Q: The site on this HPt domain-containing protein from Xanthomonadaceae is mostly helical, with hydrophobic and charged side chains close together. How can a nanobody cover such a surface and repay the cost of displacing its water?

The target: MAQSLLDPKALELLRMLDRDRPGAFSEFVRMFVHEAPDLVRKMEHAQVAGDADALGKAAHYLRSAALAMGASDLVEVCHNLEHLDNDQLQTDAIDTQFVELRRRTRDALLLLLQEVPQI

The starting nanobody: QVQLQESGGGLVQAGGSLRLSCAASGYSISDFIAGWYRQAPGKEREFVAAITDEGSTNYADSVKGRFTISRDNAKNTVYLQMNSLKPEDTAVYYCAALDLAAPGGKAYWGQGTQVTVSS

The two are predicted to dock like this:
């Protein structure tokens, strides 16, 4: 079964940055590769702490970055976590979203590693 | 601190096979994304293959069907089985590992092992 795919239109747009600044595409991809794990960890910590505002801010940041990278499956799960109330964070439904968050982040990283010469 | 050491490189005739190993020491990499990159003389380093902690893999188009990445977490080691080798596969092969739990998604690199495929 094929894994999640990156949106090729988003990647094409991002690669156009190299026309103005050589190396920009790789720089942005590497920034995502190194920042996304921190954002996931912040979201997990916010869930444990019952802090929906912290969760929503980190989810918003990750969603925006994932959109730029074409990681549509990750965008979806970030969206689902962005606007929750504090009392929603400790439910089975939200636990399932965090399992997907971790998995979809790893899938996006796996695909993005192919696009750059180093990590 | 993780140290990665590649081995298994060498000289092989086209059509032959080699198995590269990347032994990690200092810390377990069982939760890391691991991968292989290669750099031919005068060329930019390029992605070869990667594997997640859960075993999902991705390959560069140029090696699909010929190369297989795998991991043995009990030995803290990542492998690249290279079959049907071509002169175009000649390069220094680097092992890389990405610690997603570390702040900033810490990346580790090996020193590289030479693979030379003769006509």
């Amino acid at each position: 079964m094929a894994q999640s795919l990156l949106d090729p239109k988003a990647l094409e747009l991002l690669r156009m940055l190299d026309r103005d600044r050589p190396g920009a595409f790789s720089e942005f991809v590497r920034m995502f590769v190194h920042e996304a794990p921190d954002l996931v960890r912040k979201m997990e910590h916010a869930q444990v702490a019952g802090d929906a505002d912290a969760l929503g801010k980190a989810a918003h940041y990750l969603r925006s970055a994932a959109l730029a990278m074409g990681a549509s499956d990750l965008v979806e799960v970030c969206h689902n976590l962005e606007h929750l109330d504090n009392d929603q964070l400790q439910t089975d439904a939200i636990d399932t979203q965090f399992v997907e968050l971790r998995r979809r982040t790893r899938d996006a990283l796996l695909l993005l590693l192919q696009e750059v010469p180093q990590i | 601190q993780v140290q990665l050491q590649e081995s298994g490189g060498g000289l092989v005739q086209a059509g032959g096979s080699l198995r590269l190993s990347c032994a990690a020491s200092g810390y377990s990499i069982s939760d890391f994304i691991a991968g292989w990159y290669r750099q031919a003389p005068g060329k930019e380093r390029e992605f070869v293959a990667a594997i997640t902690d859960e075993g999902s893999t991705n390959y560069a188009d140029s090696v699909k069907g010929r190369f297989t990445i795998s991991r043995d977490n009990a030995k803290n080691t990542v492998y690249l089985q290279m079959n049907s080798l071509k002169p175009e596969d000649t390069a220094v092969y680097y092992c890389a590992a990405l610690d997603l739990a570390a702040p900033g998604g810490k990346a580790y690199w090996g020193q590289g092992t030479q693979v030379t495929v003769s006509s």

A: Comparing single swaps helps answer that. All structures and binding effects here are model predictions, not experimental findings. Numbering is sequential along each chain and follows no antibody scheme. The baseline is the best design so far.

Q: Binder A101, in CDR3, only grazes target R41. What is the expected effect of A101->E?

A: It is expected to enhance binding, and the mutant becomes the baseline. The glutamate forms a salt bridge with target R106, which binder I33 now also contacts. That pairing probably outweighs repulsion from nearby target E44.

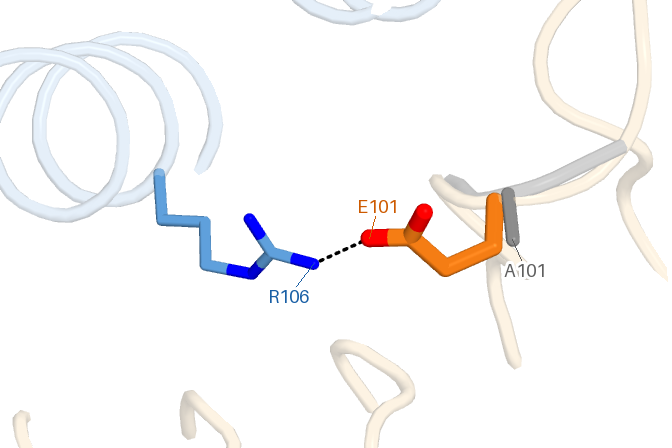
A101->E beside target R106, with the old side chain gray, the new one orange and target residues blue. Here and below, any dashes link polar atoms that lie close in one sampled model; the description keeps to bonds found in a majority of the models.

Q: Binder D31, in CDR1, lightly brushes target R102 and R106. Is the D31->Y mutant stronger or weaker than the baseline?

A: Weaker, by prediction, so D31 stays. Tyrosine makes just as little contact. The aspartate may attract those arginines from a distance, which a neutral ring would do poorly.

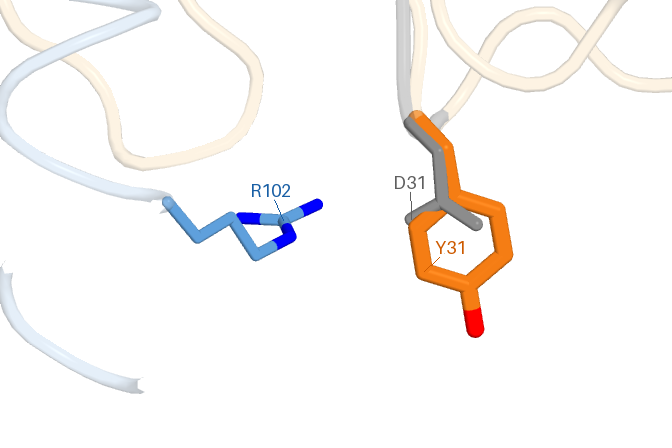
D31->Y with target R102.

Q: Binder T52, in CDR2, rests against target L110. Where does T52->N land?

A: Far below the baseline in predicted binding. Asparagine keeps that contact and hydrogen-bonds to target D107, but binder D53 loses its salt bridge to target R102. The new bond may come at the expense of a more valuable neighbor.

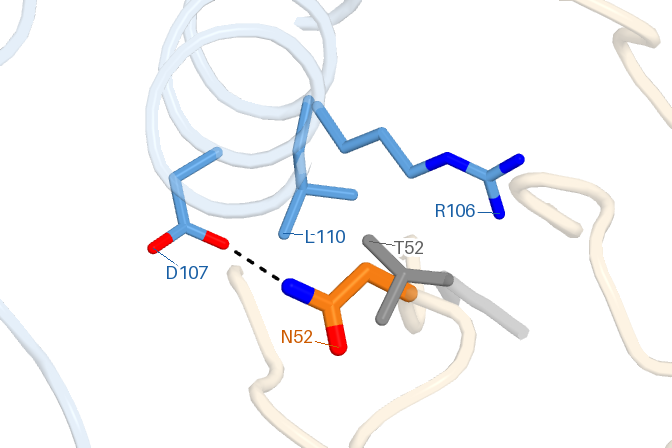
T52->N with target R106, D107 and L110.

Q: Binder T57, also in CDR2, scarcely reaches target L110. What should T57->N do?

A: It is expected to diminish binding. Asparagine only skims target Q3 and L110, while binder N58 loses its hydrogen bond to the target L110 backbone. Branched threonine may help hold this stretch in position.

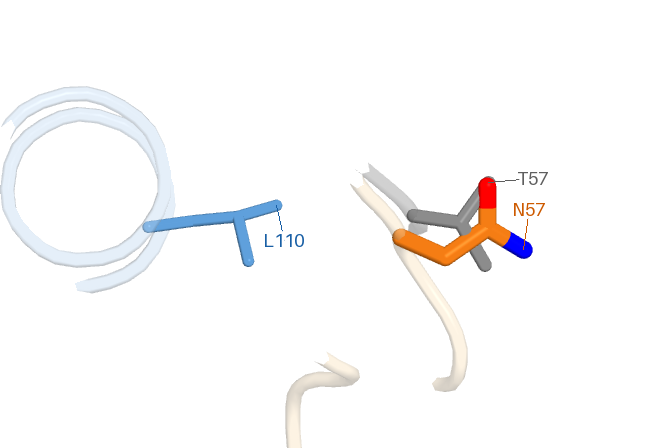
T57->N with target L110.

Q: Binder E101 pairs with target R106 and lies near target E44. Does E101->Q make a stronger binder or a weaker one?

A: A much weaker one, as modelled, so E101 stays. No reliable bound arrangement emerges. Glutamine is similar in size but neutral, which suggests that the negative charge is what counts here.

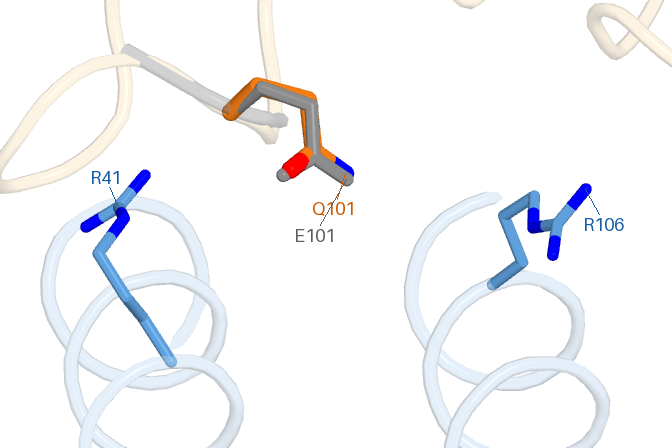
E101->Q with target R41 and R106.

Q: Binder G105, in CDR3, hydrogen-bonds through its backbone to target H34. Where does G105->T stand against the baseline?

A: Above it in computed binding, and the swap is carried forward. Threonine keeps that bond, adds one to the backbone of target H34 and packs against the histidine. Binder L98 also meets target I119. A small side chain able to both bond and pack seems to suit this spot.

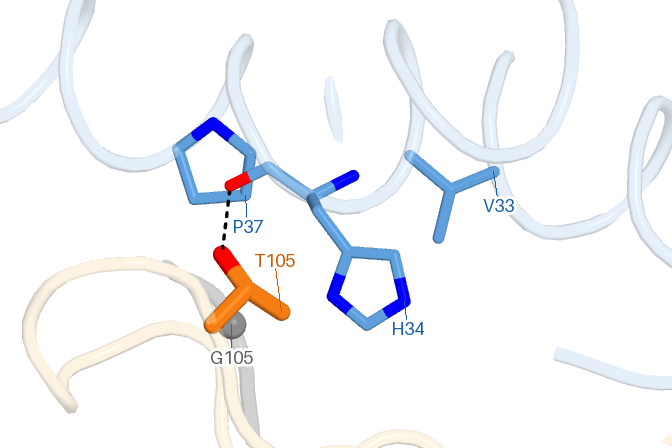
G105->T with target V33, H34 and P37.

Q: Binder S56, in CDR2, makes only glancing contact with target D107 and L110. How should S56->R affect binding?

A: It is predicted to enhance binding, and joins the baseline. Arginine forms a salt bridge with target D107, apparently enough to offset the like charge of nearby target R103. Binder E54 loses its bridge to target R102 and, in this design, pairs with R103.

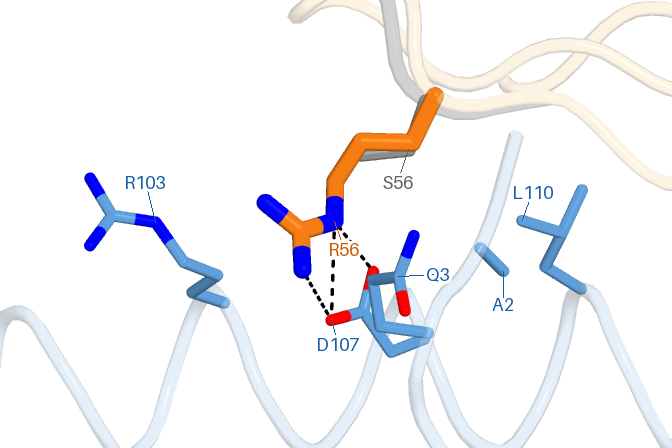
S56->R with target A2, Q3, R103, D107 and L110.

Q: Binder I33, in CDR1, sits against target R106 and L109. Is the I33->V mutant stronger or weaker?

A: Far weaker, the predictions say. Valine loses both contacts and only brushes target L113. Although just one carbon smaller, it probably cannot fill the space against the helix.

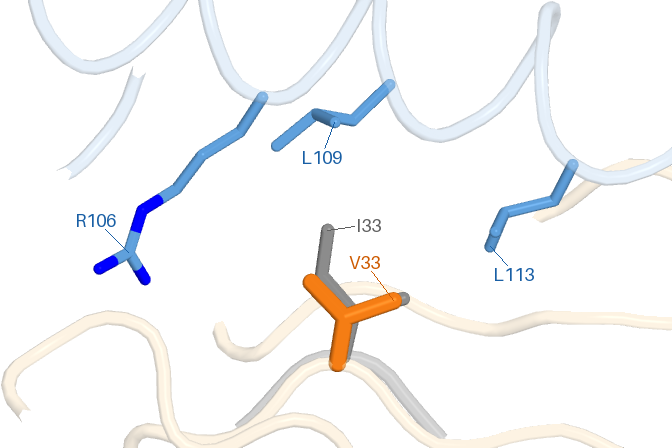
I33->V with target R106, L109 and L113.

Q: Binder D53, in CDR2, forms salt bridges with target R102 and R106. Where does D53->Q land?

A: Far below the baseline in modelled binding. Glutamine lies against target R106, but both bridges go and the nanobody shifts on the target. A neutral amide apparently cannot replace a carboxylate shared by two arginines.

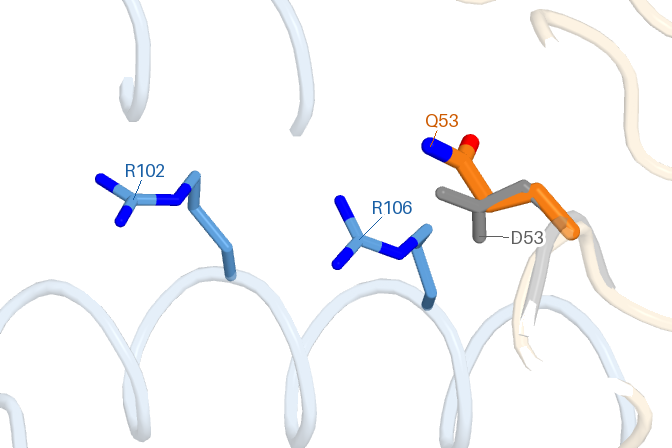
D53->Q with target R102 and R106.

Q: What is the expected effect of D53->W, replacing that same doubly paired aspartate?

A: Binding is expected to fall sharply. Tryptophan contacts target R106 but makes neither bridge, and binder I33 and L100 each lose some packing. As with glutamine, the missing charge is the likely cause, perhaps compounded here by bulk.

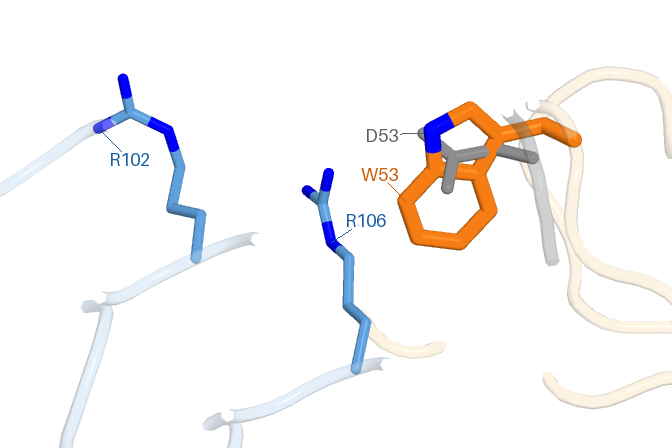
D53->W with target R102 and R106.

Q: Binder T105 both packs against and hydrogen-bonds to target H34. Does T105->D give a stronger or weaker binder?

A: A weaker one is predicted, so T105 stays. Aspartate hardly contacts the histidine, and binder G104 loses its bond to it too. A strongly hydrated carboxylate seems a poor substitute for threonine's methyl and hydroxyl groups.

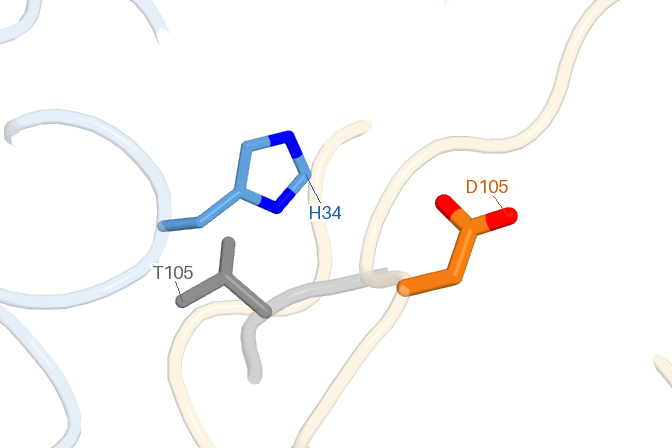
T105->D with target H34, the old binder laid onto the new pose.

Q: Binder N58, in CDR2, rests on target L110 and hydrogen-bonds to its backbone and to target Q114. Where does N58->W rank?

A: Far below the baseline, by prediction. The mutant has no dependable placement on the target, so its contacts are unknown. The indole may be too large for the space the amide occupies.

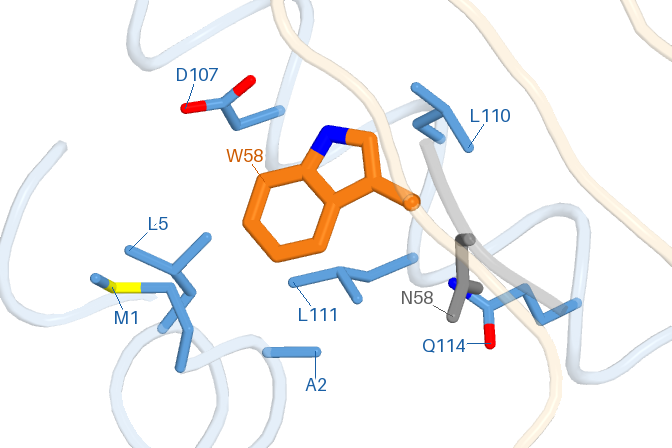
N58->W with target residues including D107, L110, L111 and Q114.

Q: Binder I51, in CDR2, has only marginal contact with target L110. What should I51->P do?

A: It is expected to diminish binding greatly, and no convincing complex is found. So faint a contact does not explain that. Proline restricts the backbone and removes its amide hydrogen, possibly distorting the strand that supports CDR2.

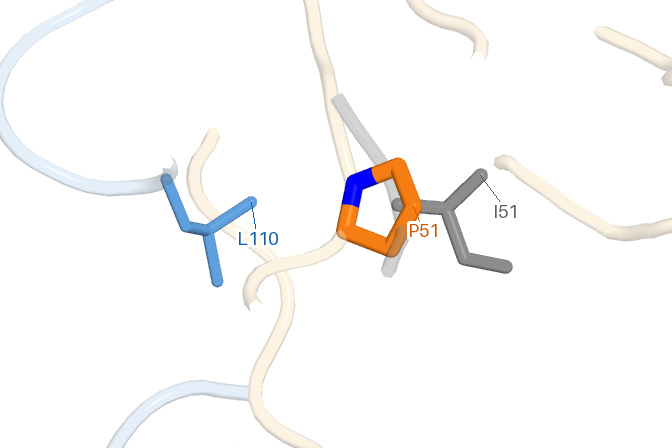
I51->P with target L110, the mutant laid onto the earlier design's pose.

Q: Binder G104, in CDR3, makes backbone hydrogen bonds to target H34 and D38. Is G104->L stronger or weaker than the baseline?

A: Weaker, as computed. Both bonds disappear, leucine merely grazes target R41, and binder E101 trades its bridge to that arginine for one to target R102. Glycine probably lets the loop approach the helix closely.

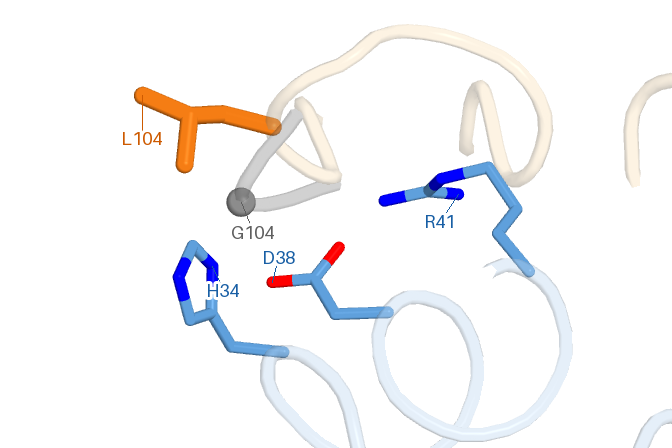
G104->L with target H34, D38 and R41.

Q: Back at binder N58, with its bonds to target L110 and Q114, where does N58->Y land?

A: Far below the baseline in predicted binding, with no trustworthy bound structure. Tyrosine can hydrogen-bond, but as with tryptophan, its ring likely crowds the site.

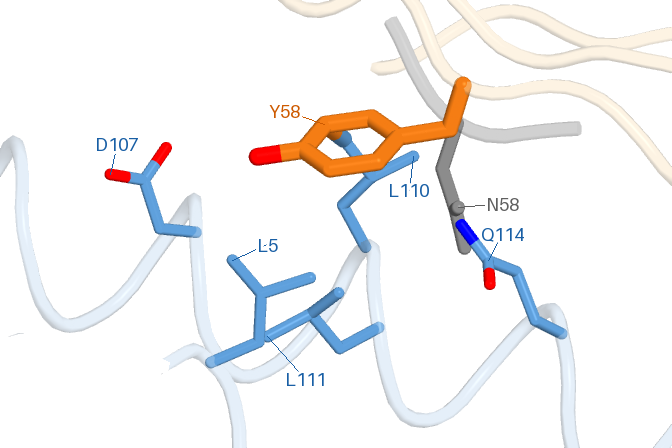
N58->Y with target L5, D107, L110, L111 and Q114.

Q: And what is expected from N58->G, which takes away the side chain facing target L110 and Q114?

A: Diminished binding is predicted, though less severely than with the aromatics. Glycine hardly reaches either residue, and binder Y37 loses its bond to the target L113 backbone. Leaving a gap here appears less costly than overfilling it.

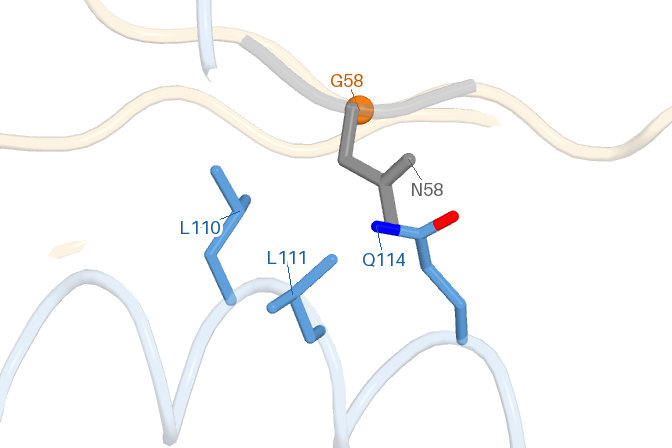
N58->G with target L110, L111 and Q114.

Q: Binder E54, in CDR2, has a salt bridge to target R103. Is the E54->R mutant stronger or weaker?

A: Much weaker in the model, which cannot place it with confidence. Reversing the charge probably turns attraction to the target's arginine cluster into repulsion.

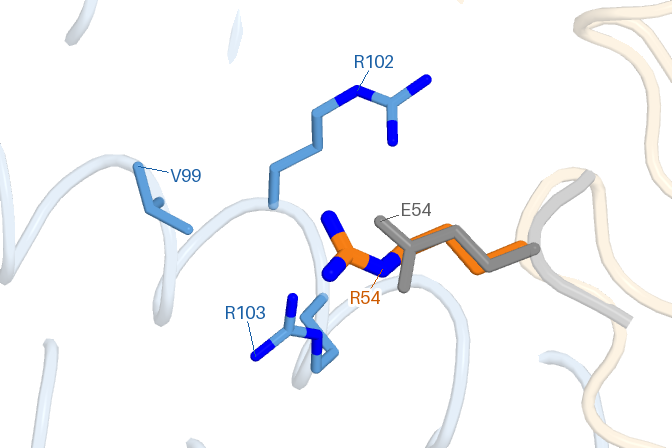
E54->R with target V99, R102 and R103, the mutant laid onto the earlier design's pose.

Q: Binder L98, in CDR3, lies against target I119. Where does L98->K stand?

A: Far below the baseline in computed binding, and how it would dock is uncertain. Lysine likely brings a charge into a hydrophobic contact without a partner to compensate.

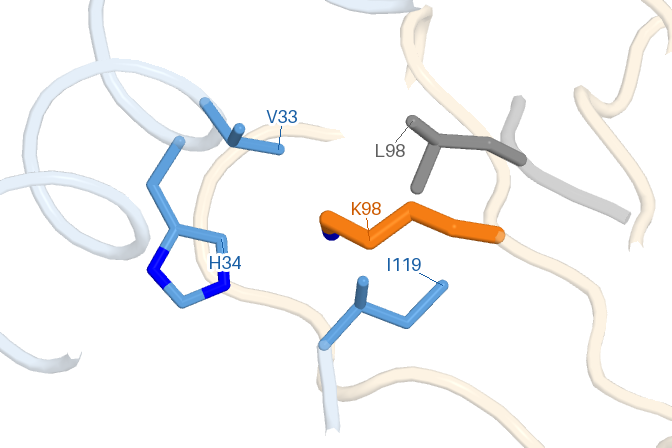
L98->K with target V33, H34 and I119.

Q: Which design is best overall?

A: The one carrying S56->R/A101->E/G105->T. It is predicted to bind far better than the start, with a confidently modelled interface.

Its sequence: QVQLQESGGGLVQAGGSLRLSCAASGYSISDFIAGWYRQAPGKEREFVAAITDEGRTNYADSVKGRFTISRDNAKNTVYLQMNSLKPEDTAVYYCAALDLEAPGTKAYWGQGTQVTVSS

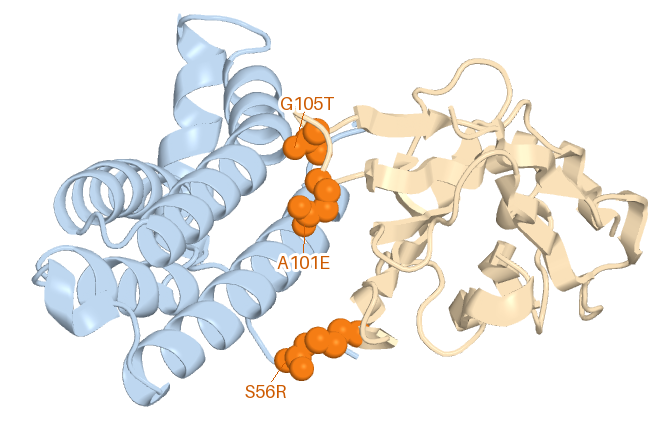
The whole final complex, with the target pale blue, the binder pale orange and side chains that differ from the start as orange spheres.

Q: What does this target want from a binder?

A: The predictions favor charges matched locally. Acidic side chains at binder positions 53, 54 and 101 meet target R41, R102, R103 and R106, while arginine at binder position 56 reaches target D107.

They also favor well-fitted hydrophobic side chains, with binder I33 against target R106 and L109, and binder L98 against target I119. Binder L100 and framework residues Y37, F47 and W109 add packing, though no swap tests them. Where the fit is close, compact residues do best: binder T52 and N58 on target L110, and binder G104 and T105 at target H34.

The predictions argue against neutralizing or reversing the binder's interface acids, shortening its I33, charging its positions 98 or 105, enlarging its G104, or replacing its N58 with a ring or glycine. Even binder D31, I51 and T57, which make little contact, are best kept over the alternatives tried.